The starting design was a nanobody directed at an AcrR family transcriptional regulator from Actinomycetes. All structures and binding outcomes described here were computed, not measured.

Target sequence: MSSADRRKNAMTATKPTMPSRRPNRAGLEARQRIMEAAVRLFAENGYHGTGIEMVSGETGIGRGALYHHIGSKENLLFEICHHRMSDLLERSRRIVATDAGAEVRFRELMRATVRNLAENTSEWVVTFQEFKALTGRRKTVIQEAREQYEEIVDRLLREGAETGEFARLDPLVTKAVLGLYNYSYAWLRPDGERTPEEVADLFTDALLAGISSGSVPPSSAK

Starting nanobody: EVQLVESGGGLVQAGGSLRLSCAASGFDLGIYLVTWYRQAPGKEREWVAAIVSGGLTAYADSVKGRFTISRDNSKNTVYLQMNSLKPEDTAVYYCNVEALLLVGPSGEYWGQGTQVTVSS

The two are predicted to dock like this:
Amino acid sequence: MSSADRRKNAMTATKPTMPSRRPNRAGLEARQRIMEAAVRLFAENGYHGTGIEMVSGETGIGRGALYHHIGSKENLLFEICHHRMSDLLERSRRIVATDAGAEVRFRELMRATVRNLAENTSEWVVTFQEFKALTGRRKTVIQEAREQYEEIVDRLLREGAETGEFARLDPLVTKAVLGLYNYSYAWLRPDGERTPEEVADLFTDALLAGISSGSVPPSSAK
Amino acid sequence: EVQLVESGGGLVQAGGSLRLSCAASGFDLGIYLVTWYRQAPGKEREWVAAIVSGGLTAYADSVKGRFTISRDNSKNTVYLQMNSLKPEDTAVYYCNVEALLLVGPSGEYWGQGTQVTVSS
Repeated sequence: MSSADRRKNAMTATKPTMPSRRPNRAGLEARQRIMEAAVRLFAENGYHGTGIEMVSGETGIGRGALYHHIGSKENLLFEICHHRMSDLLERSRRIVATDAGAEVRFRELMRATVRNLAENTSEWVVTFQEFKALTGRRKTVIQEAREQYEEIVDRLLREGAETGEFARLDPLVTKAVLGLYNYSYAWLRPDGERTPEEVADLFTDALLAGISSGSVPPSSAK
Repeated sequence: EVQLVESGGGLVQAGGSLRLSCAASGFDLGIYLVTWYRQAPGKEREWVAAIVSGGLTAYADSVKGRFTISRDNSKNTVYLQMNSLKPEDTAVYYCNVEALLLVGPSGEYWGQGTQVTVSS
């Protein structure tokens, strides 16, 4: 593509096609340092409370070079949220695709979710608390990712209800269930007294006891 | 050399369908944020659909339920399936590719645009 065609209308049609610079090893390492610093700073100070100069200071990368890597502070926030959601969704899809029964798949999914939350606490603080600072298409991508995860869990609960492994849950209860597991990002440590998997299992045991006993009569099923 | 080629535009009756394609050479679209934008005469350019690595998608409210963005990694191509087209969908449609911080070449790339005209 010619650069002339791309410059005909700078704000409304196209930007010039620029030669892409594939990051070498040093460039990838710099981008990793930027990501790590941003996660800490956004988690500690909030998105709006973190200036680019703070990231520059923490990383030792000048502001011009920093913007070359990230494009914008909003894009940096998007990358953090997208990385966390994409990893969670990819792992979740693999677990629910196995041939195991619905309860087994649900337990494995919740174990993996709580492990992910515990191992990536600062990223999840940013993703859960600062995501709403995103705008436009970036915000919508992250919203849809969260809804896709919720649908994975909801579908699994519905499958277990169809097989008789679970009671049928009102979809609103599914949101409360997800809140139970996801809030663990706020307090769970991977090196604590209980492993993330043990915490997930305790929650699952409590949940399944609550939805399998006495509450299954036709008047509570839906 | 990095290139984006849009295709699939044309003239269609209201209620009809079109499929736009955005094919890349020189890099892997599957690791980028790919956005379809559109611009009608005299209007500001607006995003309509986005897809990012992992298959995450997003749609503007004006097209949700009618448009579907998808990717075929074997062809390194992103598609926009546009159904139930309305005259207000008439615009030049642009493919935009934006590098993700850790995985791709830096920068932003635009295709040349493809005209979609929906007659009433």

The nanobody sat mainly against helices. Its CDR3 placed L100, L101 and L102 among target R31, M35, I70 and E79, while CDR2 lay against target H82, V141 and A145. Binder T35, Y37, W47 and E98 surrounded target R137, and binder K64 formed a salt bridge with target E144. Each round altered the template, meaning the best design up to that point.

## Round 1: G54A

G54A added a methyl group in CDR2, where the glycine backbone hydrogen-bonded to target R93. The prediction was a probable wash, and the template stayed. The alanine held no steady contact, suggesting that the lost bond contributed little here.

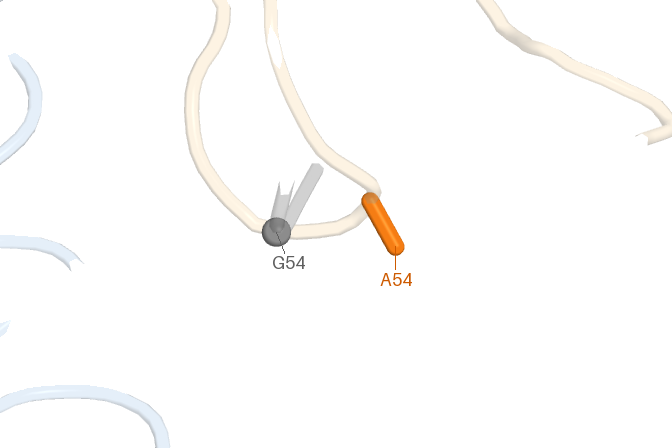
G54A, with the old residue gray and the new orange; target residues, otherwise blue, are too distant to be drawn. The close-ups each come from a single predicted structure, whose polar contacts are dashed; the text follows the consensus of the predictions, so the two can differ.

## Round 2: L101Q

L101Q replaced a CDR3 leucine that nestled among target R31, H69, I70 and E79, its backbone bonded to R31 and E79. The change yielded a far looser predicted binder and was dropped. No reliable pose emerged, but a polar amide plausibly suited this partly greasy pocket poorly.

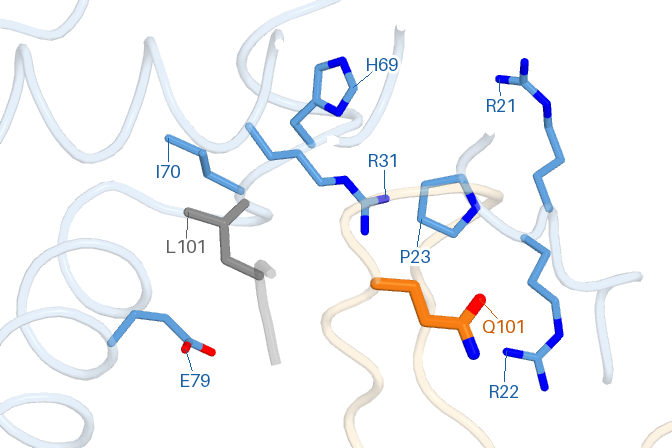
L101Q laid onto the earlier pose, near target R31, H69, I70 and E79.

## Round 3: A58V

A58V enlarged a CDR2 residue resting on target T140 and V141. With valine introduced, binding was predicted to stay about the same, so alanine remained. Valine also reached target E144, but binder K64 lost its salt bridge there, perhaps cancelling the gain.

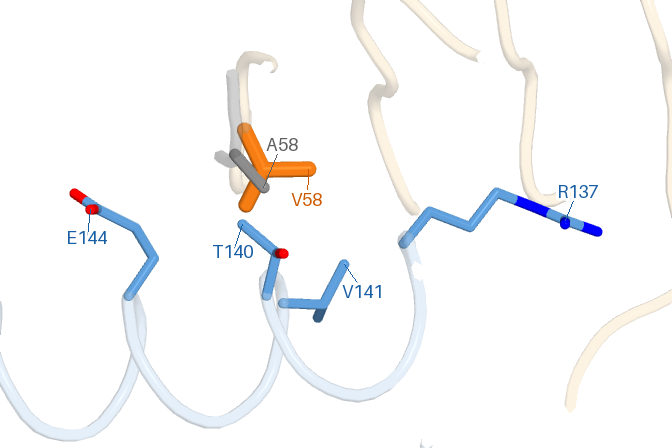
A58V beside target R137, T140, V141 and E144.

## Round 4: L56M

L56M exchanged a CDR2 leucine touching target V141 and A145. Incorporating it greatly boosted predicted affinity, and this became the template. Methionine kept those contacts and added target H82, M85 and S86. Its longer, flexible side chain probably filled a space between helices that branched leucine could not span.

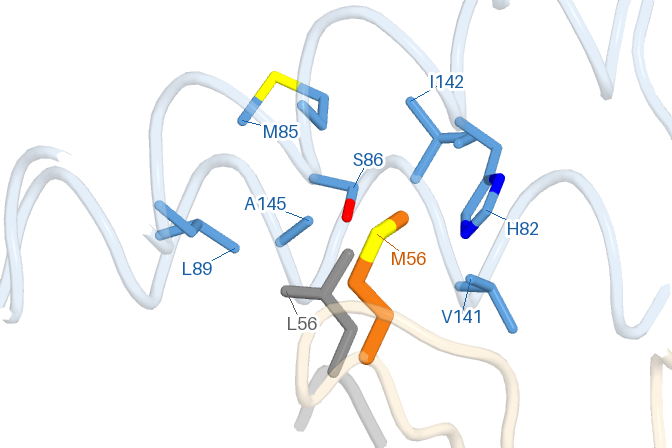
L56M among target H82, M85, S86, V141 and A145.

## Round 5: P105L

P105L replaced a CDR3 proline lying against target H68. Binding was expected to be weaker than the template's, so proline stayed. Leucine only grazed target Y67, H68 and G71. The proline ring may have supplied both a close fit and a useful restraint on the loop.

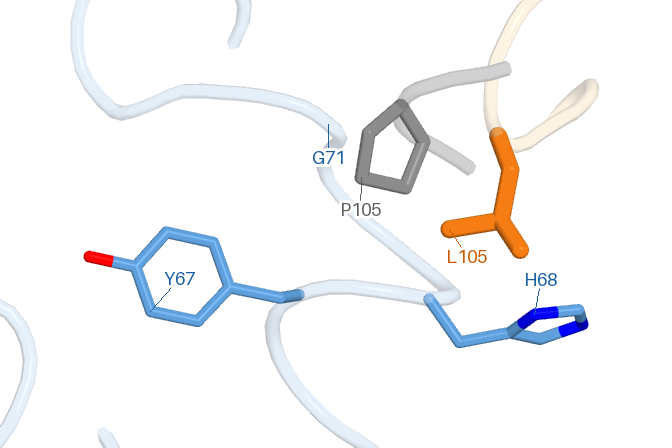
P105L near target Y67, H68 and G71.

## Round 6: F27L

F27L removed a CDR1 aromatic ring that touched target S20. The computed verdict was probably no difference, and the change was not kept. Leucine found no lasting partner, so the original contact was likely peripheral.

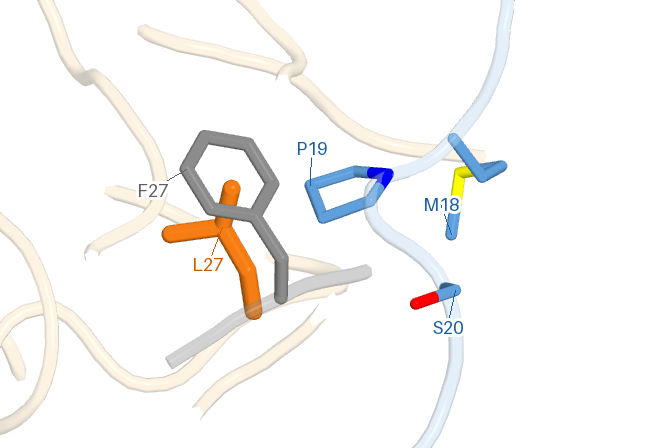
F27L near target M18, P19 and S20.

## Round 7: G54A+A99T+L101I

These changes spanned CDR2 and CDR3. In the template, G54 bonded through its backbone to target R93, A99 brushed target N75 and E79, and L101 leaned on target R31 and E79. Together they yielded a tighter predicted binder, which became the template.

A54 kept the backbone bond and met target S86 and E90, while T99 remained marginal. I101 contacted target R31, M35, I70, L76 and E79, with backbone bonds to R31 and E79. Binder S106 also gained a backbone bond to target H69, although binder S53 lost one to target H82. Better pocket filling by isoleucine was plausible, but no single change could be credited.

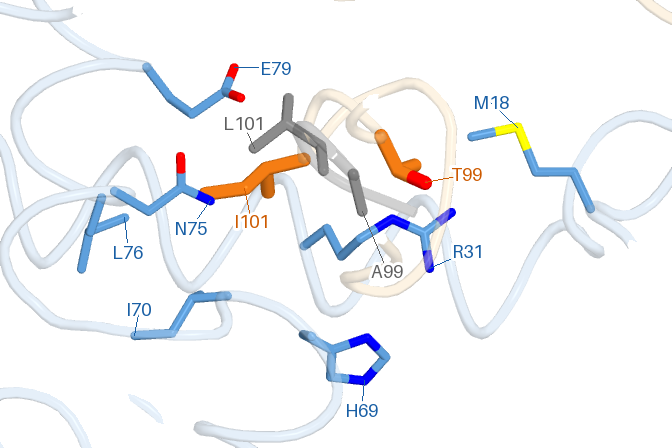
L101I and A99T with target M18, R31, I70, L76 and E79.

## Round 8: A58G

A58G removed the CDR2 methyl group that rested on target T140 and V141. With glycine introduced, modelled binding improved, and the change joined the template. Glycine only skimmed target T140, V141 and E144, and binder T35 lost its hydrogen bond to target R137. The contacts did not explain the gain.

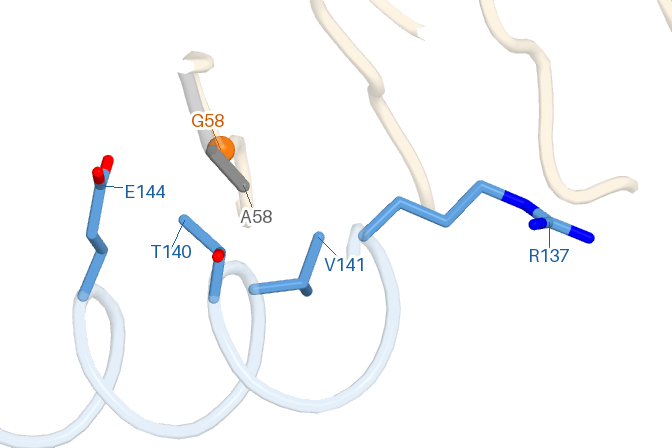
A58G beside target R137, T140, V141 and E144.

## Round 9: V52T+S53G+Y109N

In CDR2, V52 had touched target H82, and S53 had hydrogen-bonded to target H82 and S86. In CDR3, Y109 had covered target P16 and M18. Incorporating the changes sharply reduced predicted affinity, and they were discarded.

The pose shifted. T52 touched target F78 and bonded to H82, but G53 and N109 had no stable partners, and binder A54 lost its hold on target S86, E90 and R93. Those losses likely outweighed the new bond.

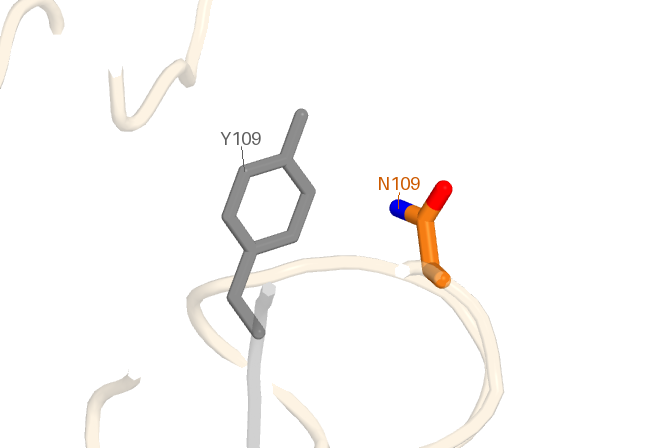
Y109N, with the old binder laid onto the new pose and no target residue close enough to draw.

## Round 10: A54I+L100V+E108M

Binder A54 had fitted against target S86 and E90 while bonding to R93. In CDR3, L100 had rested on target E79, and E108 had grazed target T14 and K15. This variant was expected to bind far more weakly than the template and was rejected. It gave no dependable pose, so crowding by the bulkier I54 remained only one possible cause.

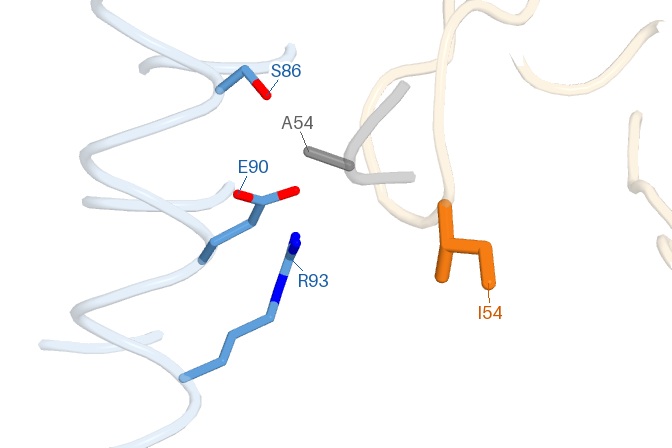
A54I laid onto the earlier pose, beside target S86, E90 and R93.

## Round 11: Y59R+G104Y+S106W

Y59 in CDR2 had lightly touched target T140 and E144. In CDR3, G104 had skimmed target R31 and H69, while S106 had touched target I70 and paired backbones with H68 and H69. The combination was predicted to be a probable wash, leaving the template unchanged.

R59 made a backbone bond to target E144, Y104 lay along target P19 and R21 to P23, and W106 touched target I70 and G71, keeping the H69 bond. However, binder K64 lost its bridge to target E144, and binder I101 lost some packing, so gains and losses may have balanced.

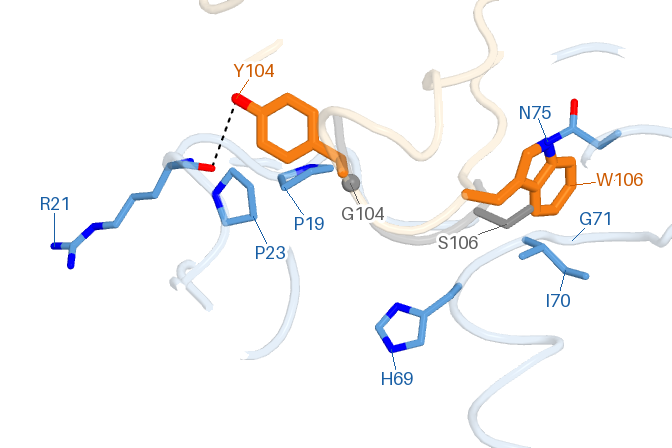
S106W and G104Y with target P19, R21, P23, H69, I70 and G71.

## Round 12: T57N+G107W+Y109F

T57 in CDR2 had brushed target T140, V141, E144 and Q148. In CDR3, G107 had lacked a steady partner, and Y109 had lain on target P16 and M18. The changes yielded a binder predicted to be roughly equivalent to the template, which stayed. N57 remained marginal, F109 only grazed target K15, and binder L33 left target F78. W107 covered target P16, M18 and P19, perhaps taking over the tyrosine's role.

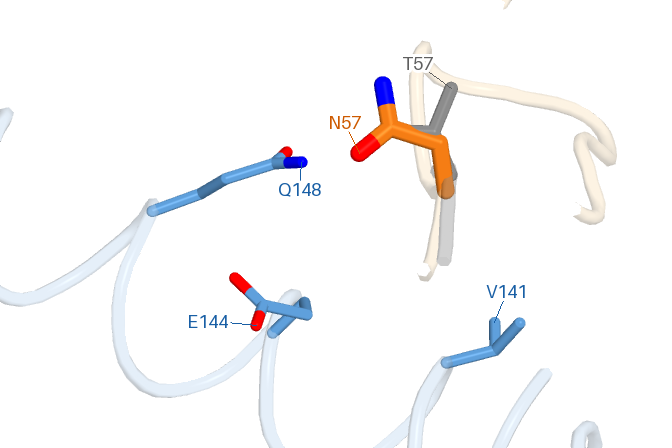
T57N near target V141, E144 and Q148.

## Round 13: S53R

S53R replaced the CDR2 serine that hydrogen-bonded to target H82 and S86. With arginine introduced, computed binding hardly moved, and serine was retained. Arginine lay against the same residues and formed a salt bridge with target E90, apparently an even trade.

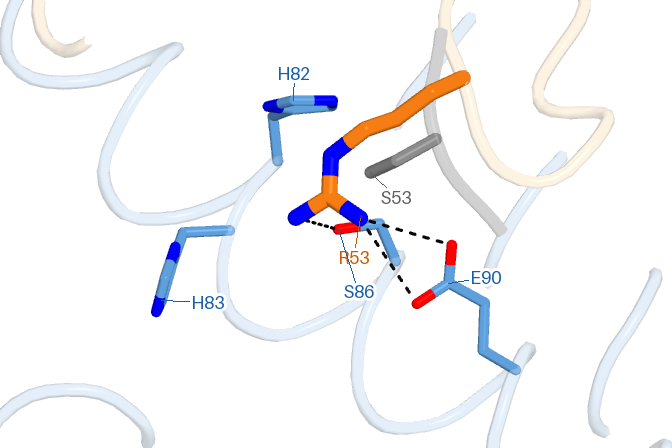
S53R with target H82, H83, S86 and E90.

## Round 14: S53G+T99A+I101L

This round removed the serine side chain bonded to target H82 and S86 and reversed the earlier CDR3 changes. T99 had grazed target T17 and E79, and I101 had sat among target R31, M35, I70, N75, L76 and E79. Incorporating the set reduced predicted affinity, so the template stood.

G53 lost the hydrogen bonds, and A99 remained marginal. L101 kept the backbone bonds but exchanged target N75 and L76 for H69. Either the missing serine or the altered packing could have been responsible.

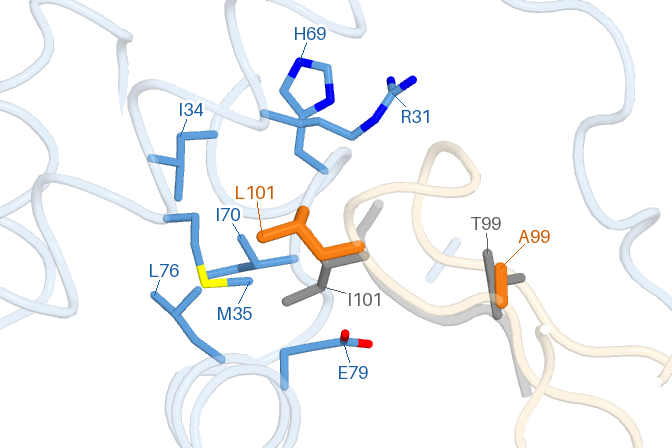
I101L and T99A with target R31, M35, H69, I70, L76 and E79.

## Round 15: Y32L+T35L+L100I

In CDR1, Y32 had contacted target M18 and T35 had contacted target R137, while L100 in CDR3 had rested on target E79. Expected binding was far weaker than the template's, and the changes were dropped. No trustworthy pose emerged to explain this, though the larger L35 might have crowded target R137.

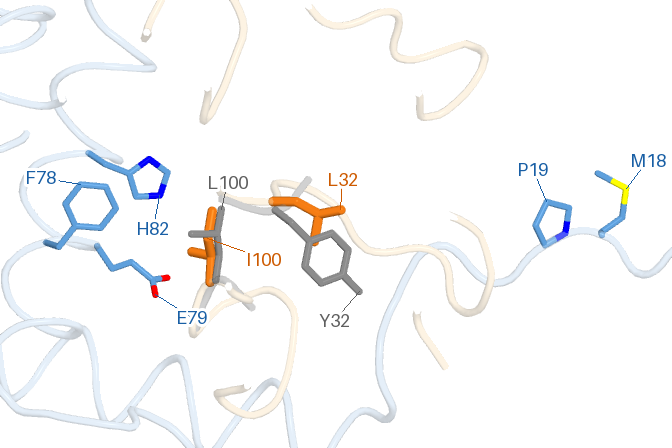
L100I and Y32L with target M18, P19, F78, E79 and H82.

## The final design

The best design was the round 8 template, G54A+L56M+A58G+A99T+L101I. It had a confidently modelled interface and was predicted to bind far better than the start.

Final nanobody: EVQLVESGGGLVQAGGSLRLSCAASGFDLGIYLVTWYRQAPGKEREWVAAIVSAGMTGYADSVKGRFTISRDNSKNTVYLQMNSLKPEDTAVYYCNVETLILVGPSGEYWGQGTQVTVSS

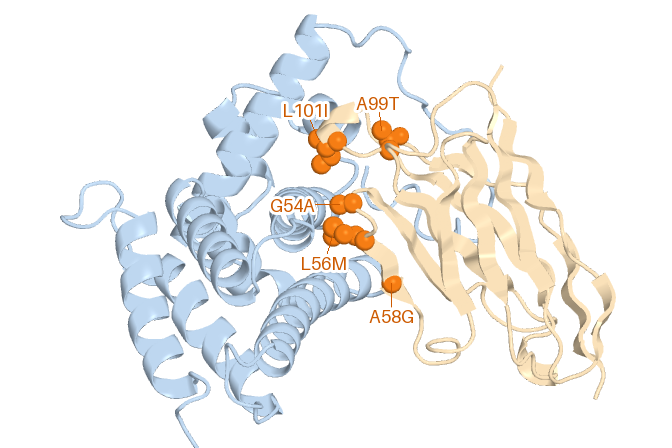
The final complex, with the target pale blue, the binder pale orange and side chains that differ from the start as orange spheres.

The predictions favored hydrophobic side chains at binder positions 56 and 101. Methionine at 56, reaching between target M85 and V141, gave the clearest single gain, whereas isoleucine at 101 prevailed only in combination. They also favored glycine at 58, a small residue at 54, and serine or arginine at 53 to engage target H82 and S86. The best model retained binder T35, Y37, W47 and E98 around target R137, with aromatic cover over target M18.

The predictions argued against glutamine at 101 and leucine at 105. Combinations that placed glycine at 53, isoleucine at 54 or a beta-branched residue at 100 also fared poorly, although those changes were never tested alone.